# Fitting a minibinder to a Bacillus group-specific protein

Let's begin with a phenylalanine. It sat in a loop of our target, a group-specific protein from Bacillus, just ahead of a helix, and a helical minibinder of 84 residues lay across both.

The target sequence: MRSKEFVERLVYRGIECNVHKITSNEMNRKGFLTVTDAPVDVSLNHGFYVNTGAIKSCIDLYFKRKELELNQ

The starting binder: SALLAFERLLAEDPELRGFVEEVADMEPEDINSPEKTSELIRSLARVSPRLLEAIRAEVSDGDFEDWANAYLNEGVAIIRRERQ

The two are predicted to dock like this:
């Protein structure tokens, strides 16, 4: 059994997304984060994240990927 | 850079690619906790120690797990785009 709770709207480096916490077992209070409503090319939506820092690292990785694409 | 190494390894290393494809196929009920996500990150280190070494060379120790999580999600995203 799972629950999905909105946690926050995150804005980081101009990327906006909605962060949710997914919990699957009432005896286990820890859950993971997922994301909705991010721009599709950032590839955040429906991912599995240990914390908000991991979401920010994904955004940083998106920008690193864009830098590399400019060098092709 | 670690990103270039990752993309090359994902294209050329069947063990890394197979692992990332397996994660991309997981049902939401298979990934149900930070502990499970951390277990997947440790499995990534096992299947691609070179990727994890490259990540460690680029990021501070405190950020390592966050960046390993990010690379796993990037790999899953790449696989999903290829399947469209």
């Amino acid at each position: 059994m799972r629950s999905k709770e909105f946690v926050e709207r995150l804005v980081y480096r101009g990327i906006e997304c909605n962060v949710h916490k997914i919990t699957s077992n009432e005896m286990n209070r820890k859950g993971f984060l997922t994301v909705t409503d991010a721009p599709v090319d950032v590839s955040l939506n429906h991912g599995f994240y240990v914390n908000t820092g991991a979401i920010k690292s994904c955004i940083d990785l998106y920008f690193k990927r864009k830098e590399l694409e400019l060098n092709q | 850079s670690a990103l270039l190494a990752f993309e090359r390894l994902l294209a050329e290393d069947p063990e890394l690619r197979g692992f990332v494809e397996e994660v991309a196929d997981m049902e939401p009920e298979d990934i149900n906790s930070p502990e499970k996500t951390s277990e997947l990150i440790r499995s990534l280190a096992r299947v691609s120690p070179r990727l994890l070494e490259a990540i460690r060379a680029e990021v501070s120790d405190g950020d390592f797990e966050d960046w390993a999580n990010a690379y796993l999600n990037e790999g899953v995203a790449i696989i999903r785009r290829e399947r469209q």

Every structure and binding outcome here was predicted, and none was measured. At each step, a script made one mutation in the best binder so far, which we'll call the template.

## 1. Tyr71Leu

Bearing Tyr71Leu in helix 5, the binder was predicted to bind less strongly. Leucine still touched the target's Leu61, as tyrosine had, but binder Trp67 lost its hydrogen bond to target Ser57. The larger ring may have helped position its neighbors. Tyrosine stayed.

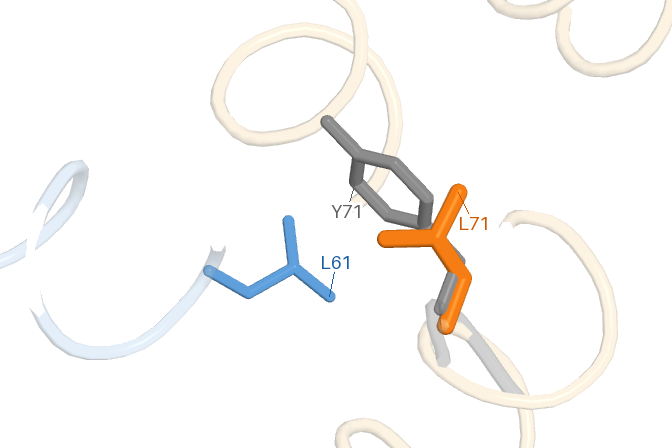
Tyr71Leu beside target Leu61, with the old side chain in gray, the new one in orange and the target in blue. In every panel, a dashed line is a polar contact in that particular model; the discussion ignores those that don't recur across predictions.

## 2. Leu4Ser

Relative to the template, Leu4Ser seemed to disfavor complex formation in the model. Leucine, in helix 1, had rested against the target's Leu68, whereas serine found no lasting partner. A small polar group probably left that greasy surface uncovered, so we kept leucine.

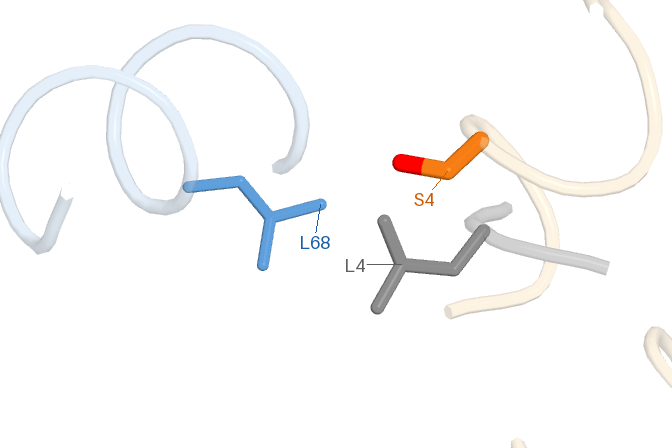
Leu4Ser with target Leu68.

## 3. Asp66Asn

In our computational screen, Asp66Asn was predicted to strengthen binding, and it entered the template. Both versions of this helix 5 residue hydrogen-bonded to the target's Asn51 and lay against its Gly53 and Ala54, so the contacts didn't explain the gain. Perhaps a neutral amide was cheaper to shield from water than a charged carboxylate.

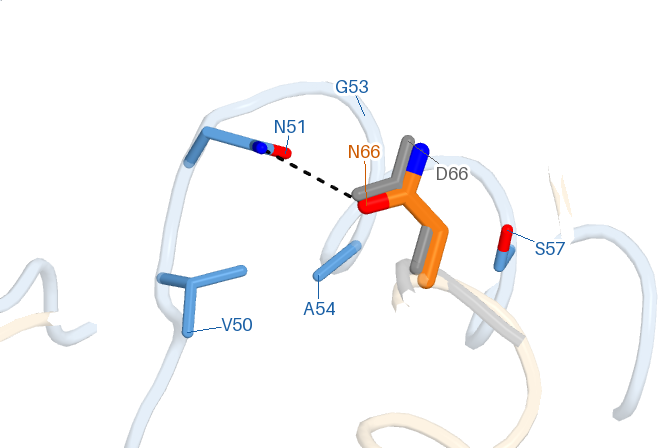
Asp66Asn among target Asn51, Gly53 and Ala54.

## 4. Asn69Phe

Predicted binding by the Asn69Phe variant trailed far behind that of the template. From helix 5, asparagine had hydrogen-bonded to the backbone of target Phe48 and Val50. The new ring leaned on target Phe48 and Tyr49 but could make no such bonds, and binder Asn66 and Asn73 lost theirs to the same loop. Added bulk apparently couldn't replace that polar network. Asn69 stayed.

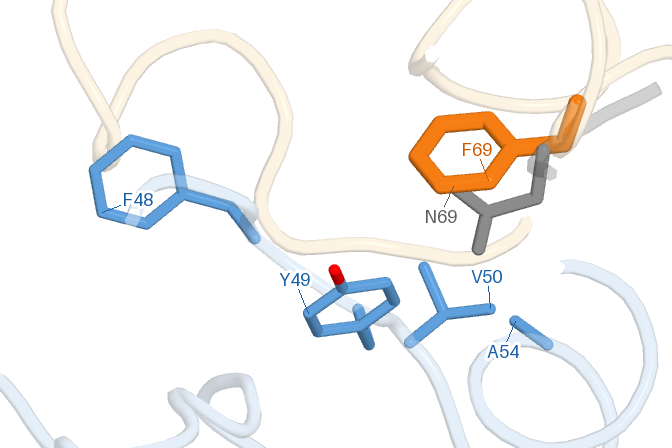
Asn69Phe with target Phe48, Tyr49, Val50 and Ala54.

## 5. Pro28Met

Pro28Met was roughly neutral for computed binding. Proline, in a binder loop, had touched the target's Arg2. Methionine made a backbone hydrogen bond to that arginine and reached target Phe32 and Thr34. Meanwhile, binder Glu29 lost its salt bridge to the arginine, and binder Glu35 switched from target Lys30 to Arg29. Gains and losses may have canceled, and we kept proline.

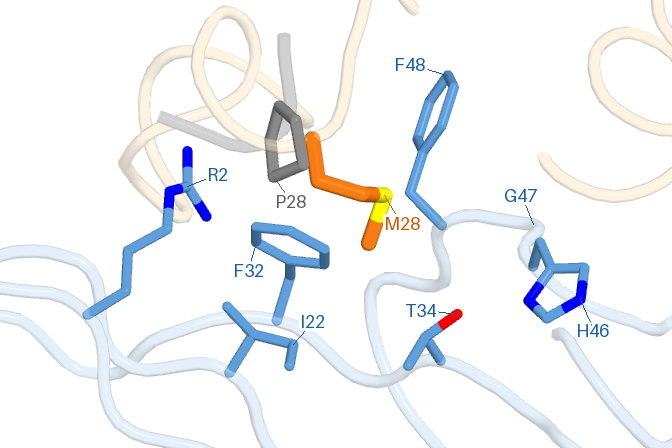
Pro28Met near target Arg2, Phe32 and Thr34.

## 6. Leu3Pro

With Leu3Pro, the binder was expected to hold the target less tightly. Leucine, in helix 1, had nestled against target Leu61, Arg65 and Leu68, while proline reached only the leucines. Proline is shorter and restricts the backbone, and either property could have spoiled the fit. The template didn't change.

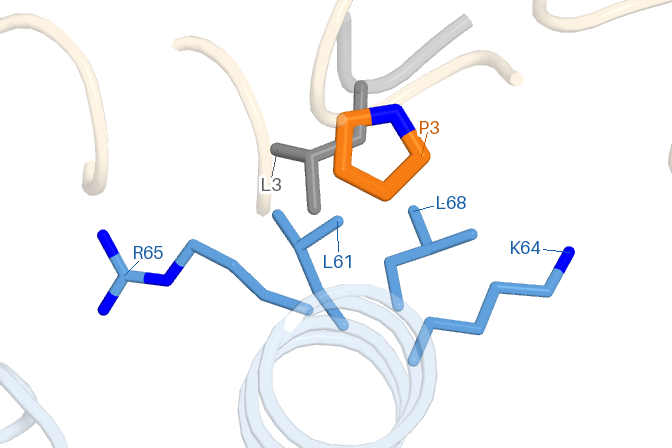
Leu3Pro facing target Leu61, Lys64, Arg65 and Leu68.

## 7. Glu74Tyr

Compared with the template, Glu74Tyr appeared to favor the modelled complex, and we carried it forward. This helix 5 position kept its contact with target Leu61 but gave up a salt bridge to target Arg65. Notice, though, that binder Glu7 then paired with that arginine. The ring plausibly made a better neighbor for leucine while another residue looked after the charge.

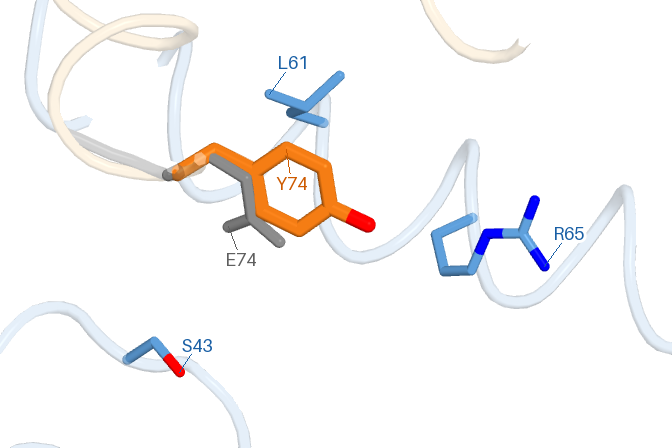
Glu74Tyr with target Ser43, Leu61 and Arg65.

## 8. Asn69Ser

Asn69Ser was predicted to weaken binding greatly, and we set it aside. Serine merely grazed target Ala54, the hydrogen bonds to the backbone of target Phe48 and Val50 disappeared, and the binder shifted position. Together with the phenylalanine result, this suggested that the site needed both the reach and the bonding groups of asparagine's amide.

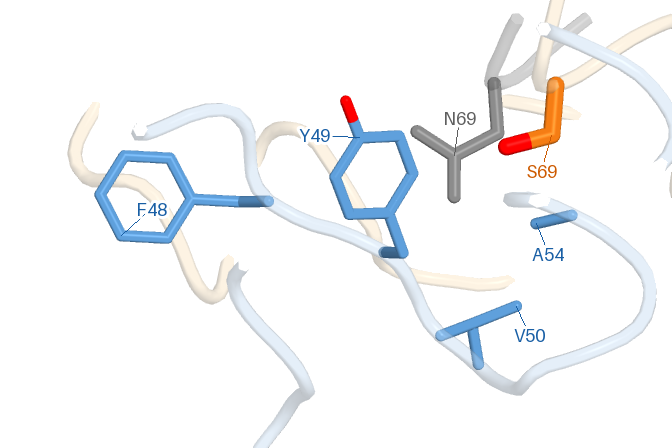
Asn69Ser beside target Phe48, Tyr49, Val50 and Ala54.

## 9. Leu72Tyr

Computed binding by the Leu72Tyr variant fell far short of the template's. Here we came to the side chain of our opening phenylalanine, target Phe48. Leucine had pressed against it from helix 5, but tyrosine hardly brushed it. The rigid ring presumably couldn't settle where the branched side chain had, so leucine remained.

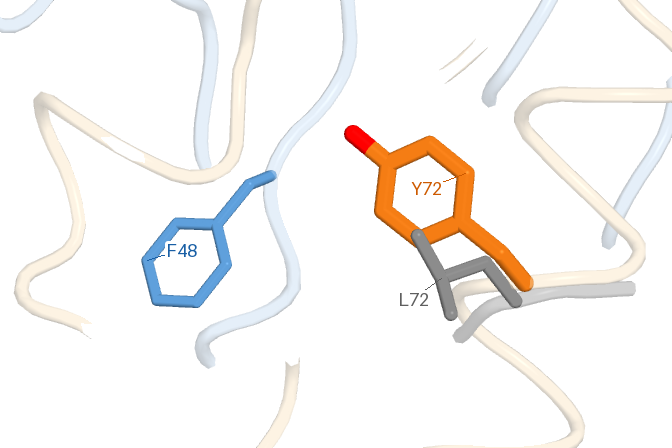
Leu72Tyr next to target Phe48.

## 10. Ser38Leu

Ser38Leu was about neutral for predicted binding. Serine, in helix 3, had only skimmed the target's Val50, and leucine made fuller contact. You might have expected a reward for pairing two hydrophobic groups, and the contacts didn't reveal why none came. We kept serine.

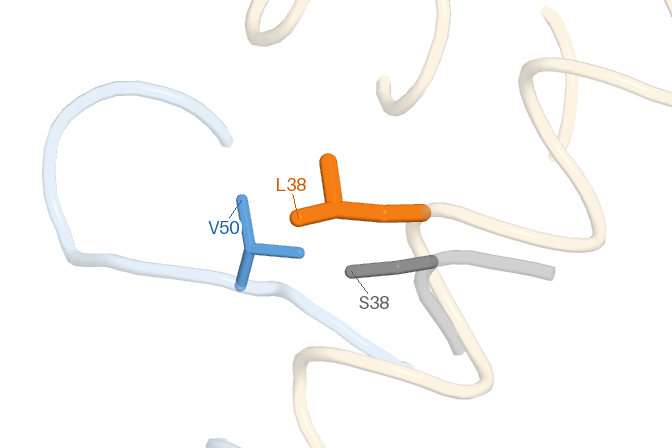
Ser38Leu with target Val50.

## 11. Leu3His

Carrying Leu3His, the binder was predicted to bind much less strongly. Histidine still met target Leu61, Arg65 and Leu68 but no longer Lys64, and binder Glu7 lost its salt bridge to target Arg65. Like proline, this polar ring seemed a poor match for a surface built from leucines and the long stems of basic side chains. Leu3 stayed.

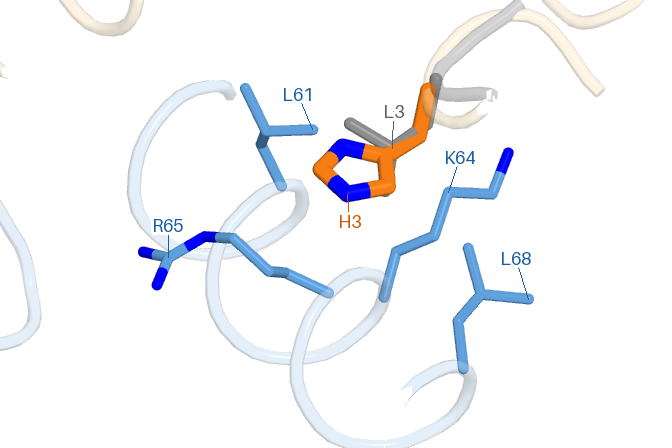
Leu3His facing target Leu61, Lys64, Arg65 and Leu68.

## 12. Glu65Asp

Against the template, Glu65Asp seemed to leave modelled complex formation essentially unaffected. The glutamate, in helix 5, had made only glancing contact with target Val50, and the shorter aspartate made none that persisted. There was probably little to lose. The template kept glutamate.

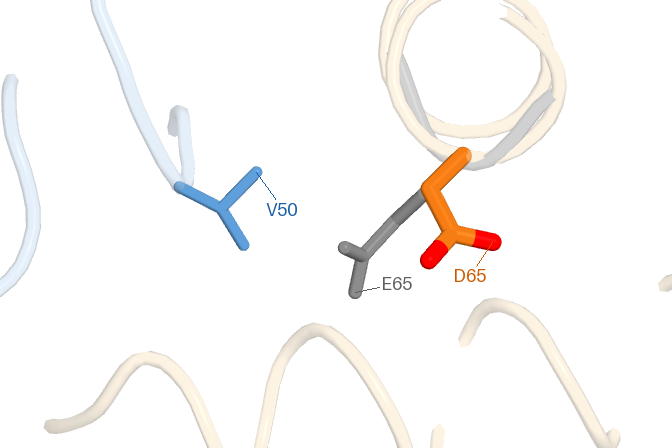
Glu65Asp near target Val50.

## 13. Trp67Arg

In our screen, Trp67Arg was predicted to leave binding about the same. Arginine preserved this helix 5 position's hydrogen bond to target Ser57 and its contact with target Leu61, but not the packing against target Asp60 and Lys64. It also brought a positive charge near that lysine, which a new salt bridge from binder Glu58 may have offset. We retained tryptophan.

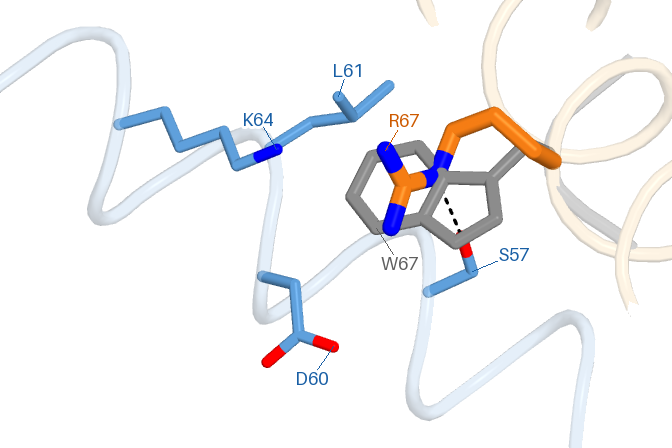
Trp67Arg among target Ser57, Asp60, Leu61 and Lys64.

## 14. Asn66Asp

Modelled binding by the Asn66Asp variant lagged behind that of the template. This reversal of the earlier mutation again preserved the contacts with target Asn51, Gly53 and Ala54, though binder Leu3 slipped off target Leu61. Seeing the same preference in a second template supported the idea that negative charge was costly here. Asparagine stayed.

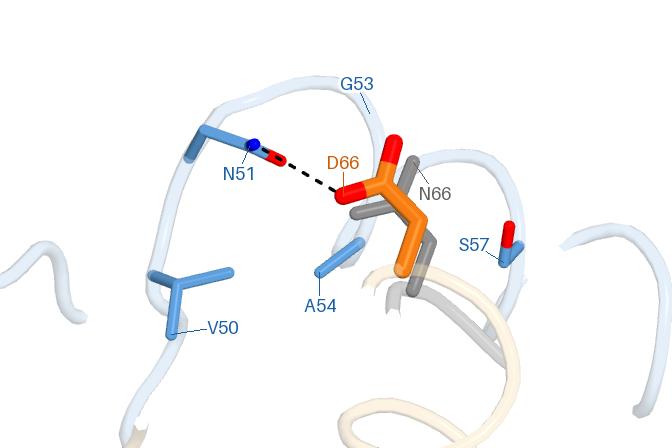
Asn66Asp with target Asn51, Gly53 and Ala54.

## 15. Ala70Ser

Ala70Ser was unfavorable for predicted binding. Both side chains sat against target Ser57 and Cys58 from helix 5, so the local contacts gave no clear answer. A hydroxyl may have been tucked away without a partner, and binder Glu7 also lost its salt bridge to target Arg65. We kept alanine.

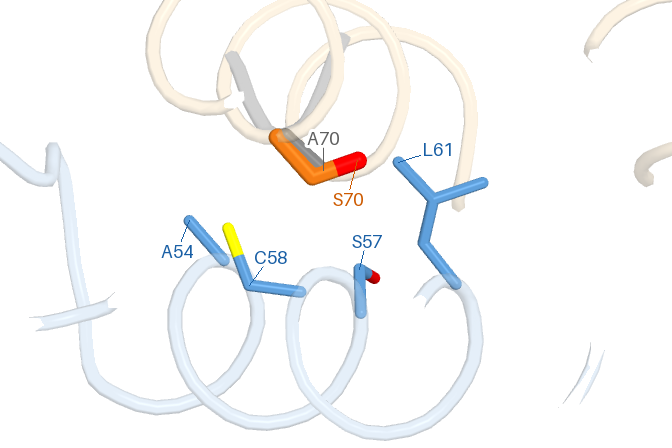
Ala70Ser against target Ala54, Ser57, Cys58 and Leu61.

## 16. Pro34Tyr

Bearing Pro34Tyr, the binder was predicted to bind more strongly, and it became the template. Proline, in helix 3, had touched target Gly31. Tyrosine lay against target Lys30 and Val50, and its backbone hydrogen-bonded to that of the lysine. Binder Glu35 also bonded to that lysine's backbone, and binder Ile41 reached target Val50. Replacing proline both freed a backbone NH and added an aromatic ring, and either could have helped.

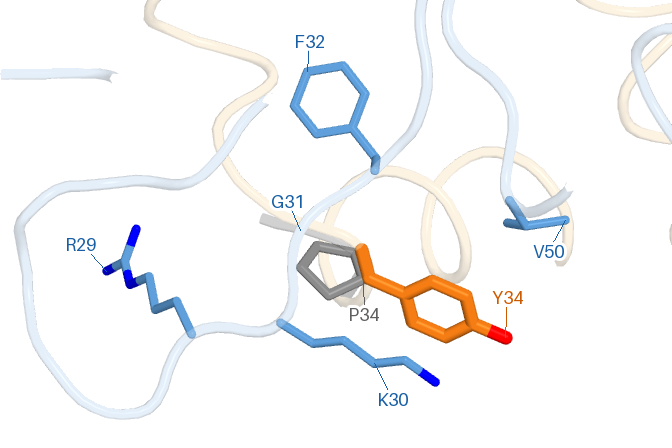
Pro34Tyr with target Arg29, Lys30, Gly31 and Val50.

## What this target wants from a binder

Our best design carried Asp66Asn, Glu74Tyr and Pro34Tyr. Its interface was modelled with confidence, and its predicted binding was far better than that of the starting binder.

The final sequence: SALLAFERLLAEDPELRGFVEEVADMEPEDINSYEKTSELIRSLARVSPRLLEAIRAEVSDGDFENWANAYLNYGVAIIRRERQ

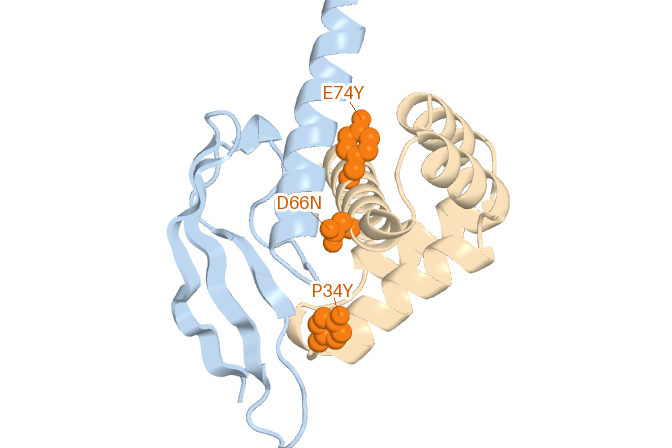
The whole final complex, with the target in pale blue, the binder in pale orange and the side chains from Pro34Tyr, Asp66Asn and Glu74Tyr as orange spheres.

So what should you take home? Along the target's loop from Phe48 to Asn51, the predictions favored neutral amides: binder Asn69 to bond with the backbone, and Asn66 in preference to aspartate. Binder Asn73 joined that network, though it was never varied.

Around those bonds, they favored well-fitted packing. That meant binder Leu72 on target Phe48, a small Ala70 against the target helix, Tyr71 and Tyr74 on target Leu61, and the binder's Leu3 and Leu4 around target Leu68. Binder Tyr34 linked target Lys30 and Val50. Binder positions 28, 38, 65 and 67 each tolerated the one alternative tried.

The mutations to avoid, by these predictions, were above all phenylalanine or serine at binder position 69, tyrosine at 72 and histidine at 3. Proline at 3, serine at 4 or 70, leucine at 71 and aspartate at 66 were also disfavored.